# Editing a nanobody against an integrase SAM-like domain

The target was an integrase SAM-like N-terminal domain-containing protein from Nitrososphaerota.

Target sequence: MINQRSVIIFNHAISSESTKTGYLNELKRFKEFYKIRDYDSLTTIEPKKLNIMIEDYIMSRIGKAERSSLNHSLSALDLFFSMNDITLNFKKIKKTQKQSCRC

Starting nanobody, numbered sequentially like the target: QVQLVESGGGLVQPGGSLRLSCAASGINLDGYSVGWYRQAPGKQRELVARSSIKGVASYADSVKGRFTISRDNDKSTVYLQMNSLKPEDTAVYYCNILDLRNLKDSTDESWGQGTQVTVSS

Predicted structure:
């Protein structure tokens, strides 16, 4: 069980156990991509930098993951940060996704 | 803290090409998100191209297919190859890097002084 405050808050927004598990797996993948030790540390990152980190993370997965998997990742991240009172520009993140290629 | 020096700007005819360089002296670019921005007189600075920490590129719609961002982490250099230039590409071009390894330092973003690109017949 994950006892970090940020995850407890996040889980309260989710009624389905399968969704909790799926979204937590997405958060874990993101955290491990940046080698971040715990979930509460994600909430201390300056929001402008965090927005770029999510953009770079999604860009890194273009051509490696299906669009539905990328959208699932974005849904989990959006909920996690919004529930922890962190406002991010997901319109910009989605535009970056559309403008990205593995050239 | 990190010094960025852009070069390669100049005057070019429509349809021409330029290659911009950005030297980030004293650092390896592994772990940095890098990008090129531009600003025309009287307009907001806009993103032109970005290269993620894994080297995946993203381009503004107006330059896609004409511009190519690249990086050489070991030479601490970021490039922008600009082909098929149009008068609307006229702007000061700025290099930007952001250290994604340091999650607590608000001063980890660096900008160059800019290099002028002018596309005119």
């Amino acid at each position: 069980m994950i006892n970090q405050r940020s995850v407890i808050i996040f889980n309260h927004a989710i009624s389905s156990e399968s969704t909790k598990t799926g979204y937590l797996n997405e958060l874990k993948r993101f955290k491990e991509f940046y080698k971040i030790r715990d979930y509460d540390s994600l909430t201390t990152i300056e929001p402008k930098k965090l927005n770029i980190m999510i953009e770079d993370y999604i860009m890194s997965r273009i051509g490696k993951a299906e669009r539905s998997s990328l959208n699932h990742s974005l849904s989990a991240l959006d909920l996690f940060f919004s529930m922890n009172d962190i406002t991010l520009n997901f319109k910009k993140i989605k535009k970056t996704q559309k403008q990205s290629c593995r050239c | 803290q990190v010094q960025l020096v852009e070069s390669g700007g100049g005057l070019v005819q429509p349809g021409g090409s330029l290659r911009l360089s950005c030297a980030a002296s004293g650092i390896n670019l592994d772990g940095y998100s890098v990008g090129w921005y531009r600003q025309a007189p009287g307009k907001q600075r806009e993103l032109v191209a970005r290269s993620s920490i894994k080297g995946v590129a993203s381009y503004a719609d107006s330059v896609k297919g004409r511009f190519t961002i690249s990086r050489d982490n070991d030479k601490s250099t970021v490039y922008l190859q600009m082909n098929s230039l149009k008068p609307e590409d006229t702007a000061v071009y700025y290099c930007n890097i952001l250290d994604l390894r340091n999650l607590k330092d608000s001063t980890d973003e660096s900008w160059g002084q800019g290099t002028q690109v002018t596309v005119s017949s």

All structures and binding effects described here are model predictions, not experimental results.

## The target's acidic patch and the edges of the interface

The first design changed R to N at position 50, in the binder's CDR2. R50 had formed salt bridges with the target's E55 and D56, while lying near its like-charged K92. Due to this edit, the predicted interaction was severely undermined. The binder could no longer be placed reliably, probably because short, neutral asparagine could not replace a positive charge reaching toward the acidic patch.

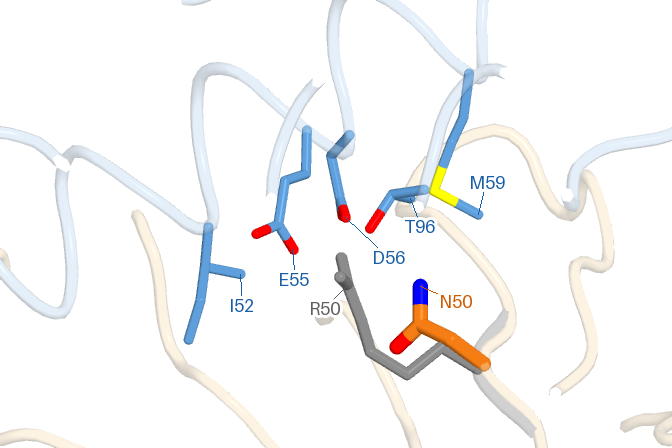
R to N at position 50, overlaid on the earlier pose, with the old side chain gray, the new one orange and target residues including E55 and D56 blue. These views use one predicted model apiece and draw its polar contacts as dashes; the description keeps to bonds found in a majority of the models.

The next design paired S to D at position 33, in CDR1, with E to Q at position 109, in CDR3. S33 had hydrogen-bonded to the target's D56, and E109 had formed a salt bridge with its K48. This variant was predicted to be a far weaker binder than the starting nanobody, and no convincing complex emerged. Repulsion from D56, the loss of the salt bridge, or both could have been responsible.

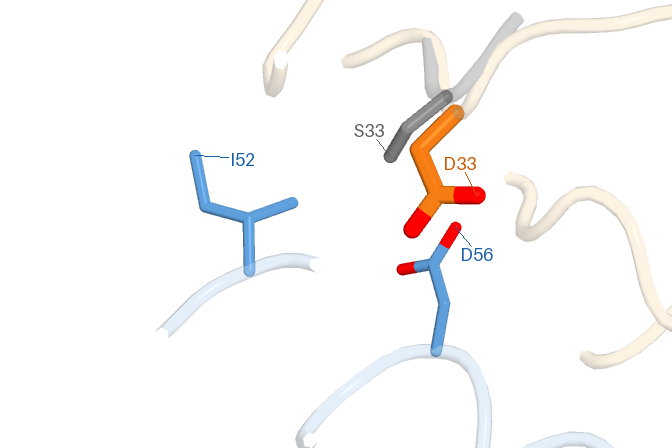
S to D at position 33, overlaid on the earlier pose beside target I52 and D56.

Another design combined S to G at position 58 with N to G at position 102. S58 had rested against the target's M59 and S100, while the backbone of N102 hydrogen-bonded to its K49. With these glycines on board, the binder's engagement was expected to be preserved. Both only grazed the target, but contacts shifted elsewhere, including a new hydrogen bond from binder R50 to the backbone of target I52, which may have compensated. Neither edit was kept.

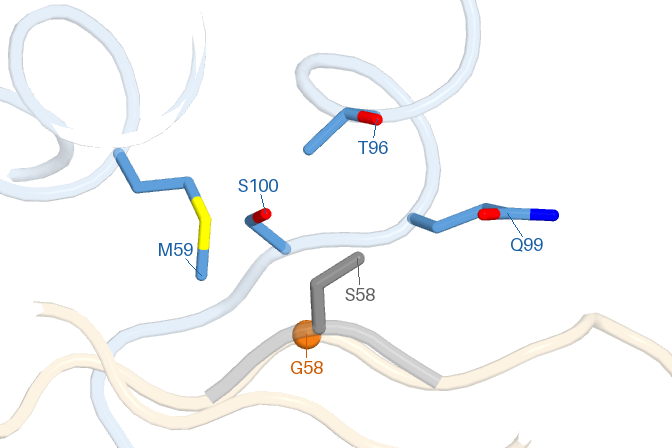
S to G at position 58, near target M59, Q99 and S100.

## CDR2 and the target's tail

Next came Y to I at position 59, where the binder's backbone had hydrogen-bonded to the backbone of target Q99. In this binder, the edit did not appreciably alter predicted binding. Isoleucine made the same bond, which suggested that the main chain mattered more here than the aromatic ring. The tyrosine stayed.

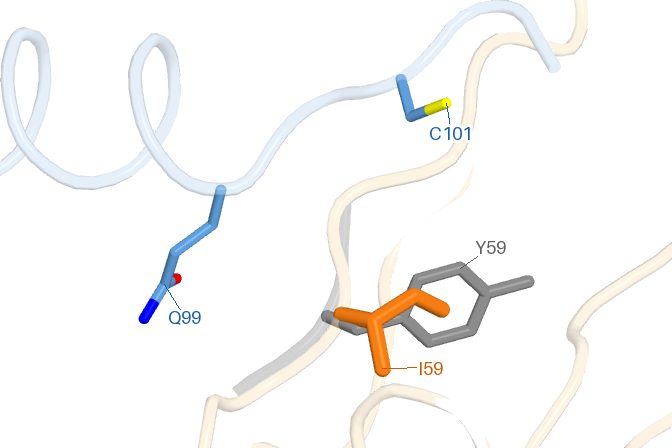
Y to I at position 59, with target Q99 and C101.

The following design changed V to S at position 56, whose side chain had leaned on the target's M59 and R102. Think of this as a neutral edit for modelled binding. Serine lost R102 but stayed against M59 and hydrogen-bonded to its backbone. Elsewhere, binder K64 gained a hydrogen bond to the backbone of target Q99, and binder I53 lost one to target D56. The trades apparently balanced, and the starting nanobody remained the best design so far.

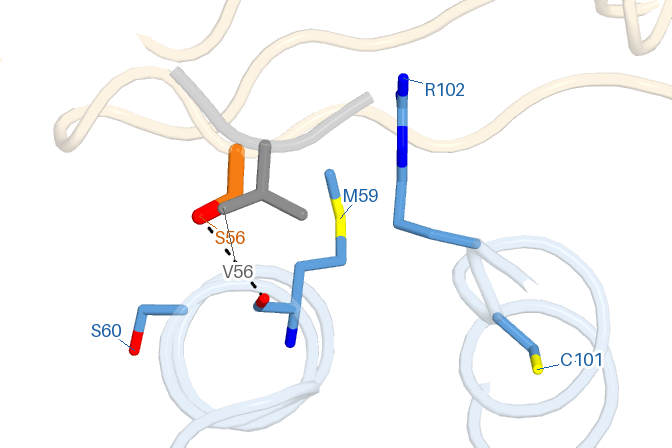
V to S at position 56, with target M59, S60 and R102.

Then R to H at position 50 was combined with V to W at position 56, altering both the partner of target E55 and D56 and the residue against target M59 and R102. Taken together, the edits appeared to strongly disfavor binding in the model, which found no dependable binding arrangement. Histidine is mostly uncharged at neutral pH and tryptophan is much bulkier than valine, so either could have done the damage.

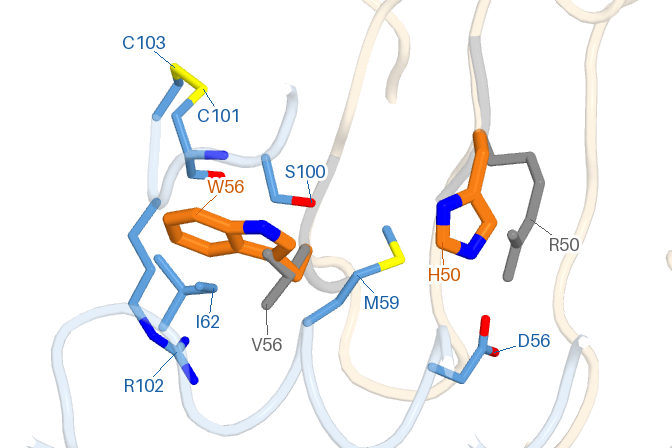
V to W at position 56 and R to H at position 50, overlaid on the earlier pose near target D56, M59 and R102.

## Around the target's E55 and D56

The next design changed S to Y at position 33, replacing the small hydrogen-bond partner of target D56. Due to this edit, the computed interaction was greatly weakened. The nanobody had no well-defined position on the target. Tyrosine retains a hydroxyl but carries it on a large ring, which probably did not fit the space serine had occupied.

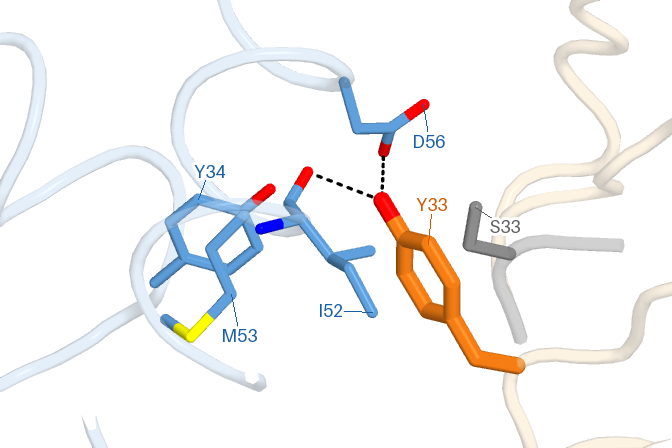
S to Y at position 33, with target Y34, I52, M53 and D56.

Another edit was R to K at position 50, again replacing the arginine that bridged target E55 and D56 near K92. The lysine variant was predicted to be a stronger binder than the starting nanobody, and it became the best design so far.

K50 kept the salt bridge to E55, lay against target M59 and no longer sat close to K92. Target D56 lost its salt bridge and its hydrogen bond to binder S33, but gained packing from binder I53. Alongside the asparagine and histidine designs, this suggested that the site favored a positive charge, and that slimmer lysine placed it more comfortably.

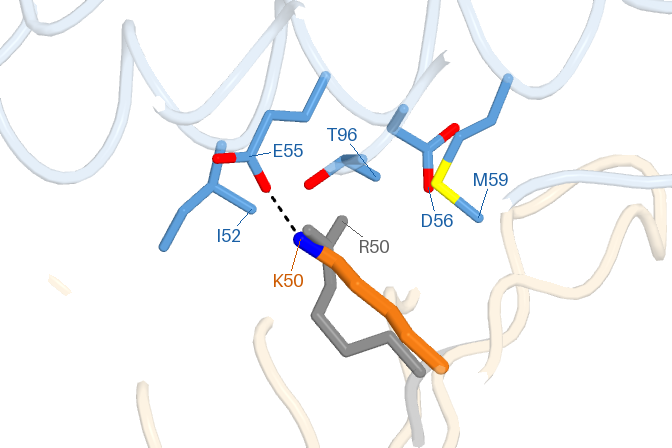
R to K at position 50, with target E55, D56 and M59.

## CDR3 and the surface around the target's K49

With K50 in place, a design combined N to D at position 102 with D to W at position 105. The backbone of N102 had hydrogen-bonded to target K49, which D105 only brushed. If the binder took on both edits, the model indicated, its engagement would be badly impaired. No trustworthy complex was available to show why. Moving a negative charge and adding a large ring may have disturbed CDR3, and both edits were dropped.

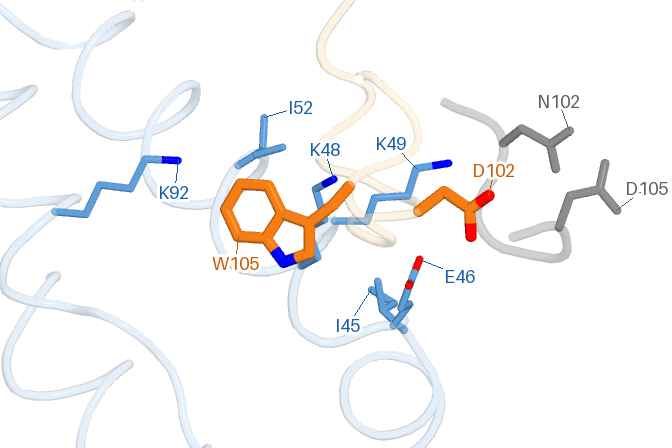
D to W at position 105 and N to D at position 102, overlaid on the earlier pose near target E46, K48 and K49.

The next pair was L to I at position 98 and L to W at position 103. L98 had touched the target's I52, and L103 had nestled against its I36, I45 and M53. In this binder, the pair boosted predicted binding, and both edits were carried forward.

I98 still met I52, while W103 kept the leucine's partners and also reached target S41. Binder L100 gained contact with I52, and binder T107 with target K48 and K49. The broad tryptophan ring plausibly covered the hydrophobic patch more fully, although neither edit was tested alone, so the credit belongs to the pair.

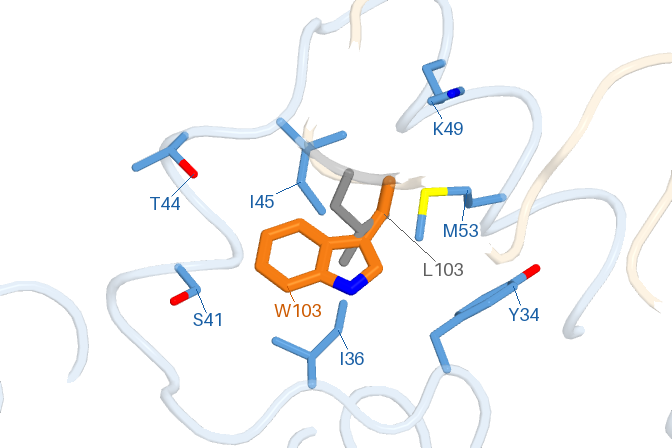
L to W at position 103, with target I36, S41, I45 and M53.

Then came T to V at position 107. The threonine had sat against target K48, hydrogen-bonded through its side chain to target E46 and the backbone of K49, and bonded to E46 through its own backbone too. Think of this edit as an upgrade to predicted binding, and one that joined the best design so far.

Valine kept the backbone bond to E46 and packed against both lysines, though binder D99 lost its bond to K49 and binder L100 lost touch with target M53. Valine resembles threonine with a methyl in place of the hydroxyl, which may have better suited the lysines' hydrocarbon stems.

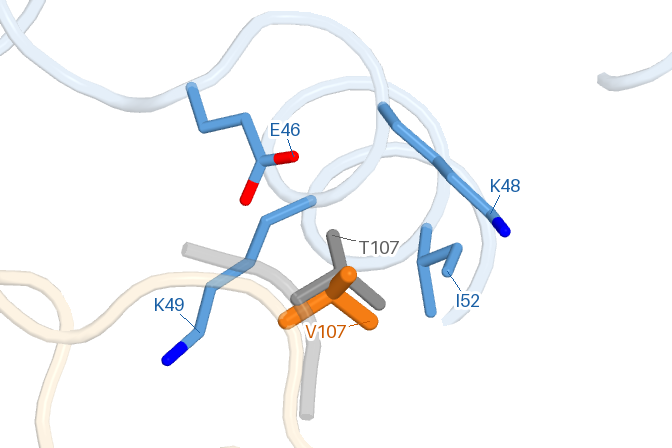
T to V at position 107, with target E46, K48 and K49.

The following design changed L to F at position 100, where leucine now contacted the target's I52 and D56. Taken on its own, this edit appeared to weigh heavily against binding in the model, and it was discarded. Phenylalanine kept both contacts and added target Y34 and M53, so the contacts did not explain the result. Accommodating the rigid ring may have strained the loop.

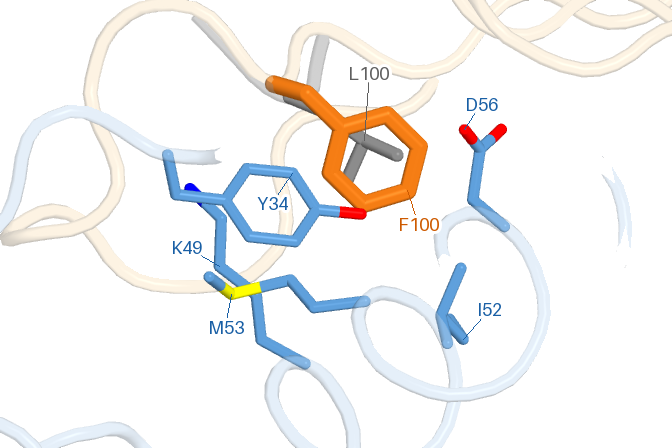
L to F at position 100, with target Y34, I52, M53 and D56.

## From CDR1 to the helix bearing the target's S60

In CDR1, N to T at position 28 replaced a residue with no lasting hold on the target. The edit left the predicted interaction essentially undisturbed. Threonine found no consistent partner either, presumably because the position lay outside the interface, and it was not adopted.

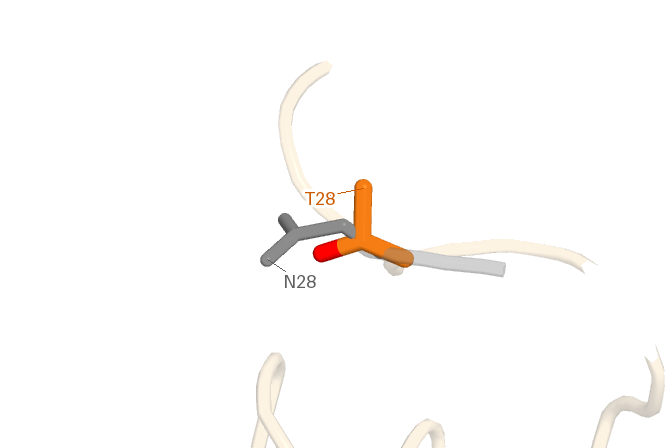
N to T at position 28, with no target residue near enough to draw.

Back in CDR2, a design changed S to I at position 52. The serine had fitted against the target's M59 and S60 and hydrogen-bonded to S60. The isoleucine variant was computed to be a much weaker binder than the best design so far, and its placement on the target was uncertain. Isoleucine removed the hydroxyl and added branched bulk, either of which could have spoiled a close fit.

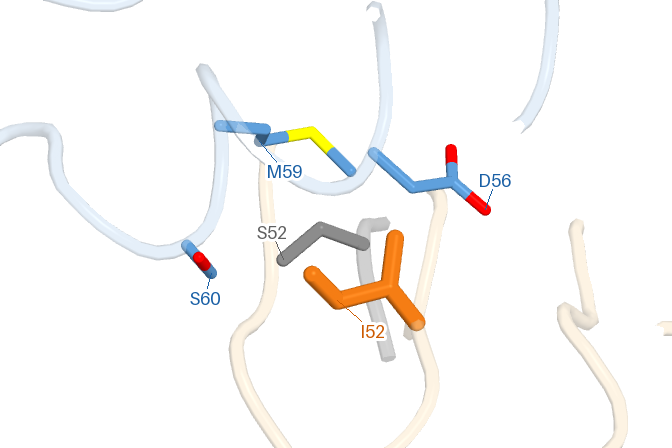
S to I at position 52, with target D56, M59 and S60.

Another design joined Y to W at position 59 with L to P at position 100. Y59 had shared a backbone hydrogen bond with target Q99, and L100 had pressed against target I52 and D56. If the binder took on this pair, its engagement was expected to suffer greatly. No credible bound structure emerged. Proline restricts the backbone and might have distorted CDR3, but a cost from the tryptophan could not be excluded.

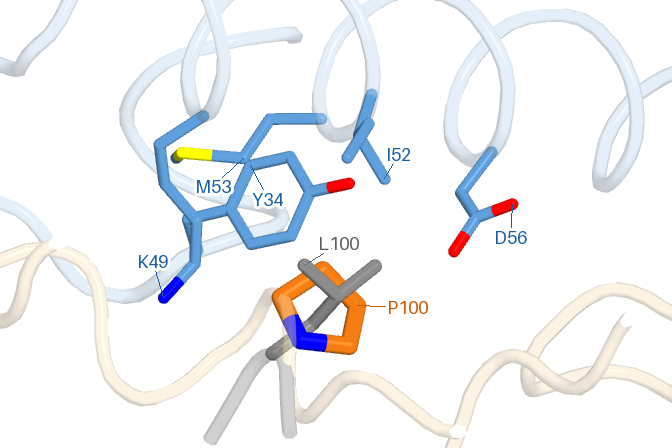
L to P at position 100, with target I52, M53 and D56.

The next edit was S to T at position 52, again replacing the serine that touched target M59 and hydrogen-bonded to S60. In this binder, the edit sharply reduced predicted binding. Threonine kept those contacts and added target D56, which also regained its bond to binder S33. However, binder K50 lost target M59, and binder V56 lost target I62 and R102. Since isoleucine had also fared poorly, a branched side chain here probably pushed CDR2 out of place, even with the hydroxyl retained.

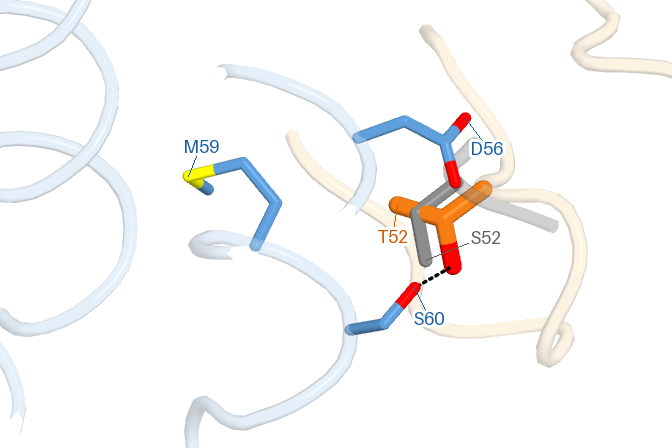
S to T at position 52, with target D56, M59 and S60.

## The interface as a whole

The best design overall carried R to K at position 50, L to I at position 98, L to W at position 103 and T to V at position 107. It was predicted to bind far better than the starting nanobody, with a confidently modelled interface.

Final sequence: QVQLVESGGGLVQPGGSLRLSCAASGINLDGYSVGWYRQAPGKQRELVAKSSIKGVASYADSVKGRFTISRDNDKSTVYLQMNSLKPEDTAVYYCNIIDLRNWKDSVDESWGQGTQVTVSS

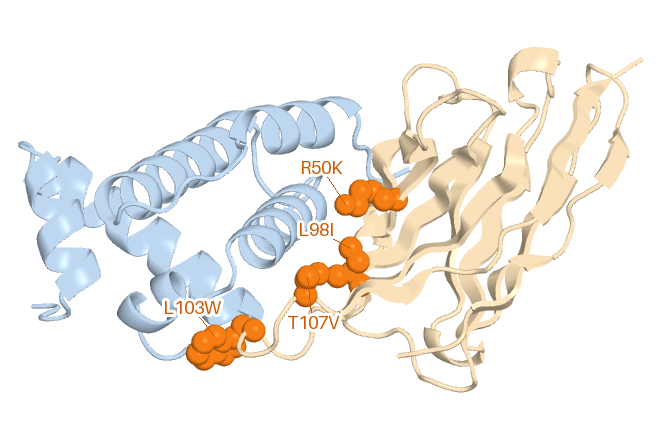
The whole final complex, with the target pale blue, the binder pale orange and the edited side chains as orange spheres.

The predictions favored a binder that held this target through CDR2 and CDR3. In CDR2, that meant a positive charge at position 50, preferably lysine, facing target E55, and a small serine at position 52 beside target S60. Binder I53 and K54 covered target F33, while the backbones of binder A57 and Y59 paired with the target's tail. Serine at position 56, glycine at 58 and isoleucine at 59 were tolerated without gain.

In CDR3, the predictions favored hydrophobic side chains of suitable size: I98 together with W103, the latter over target I36, I45 and M53, plus leucine at position 100 and valine at 107 against the target's lysines. They argued against neutral residues at position 50, branching at 52, and aromatic rings at 33 or 100, where even extra contacts with the target did not guarantee stronger predicted binding.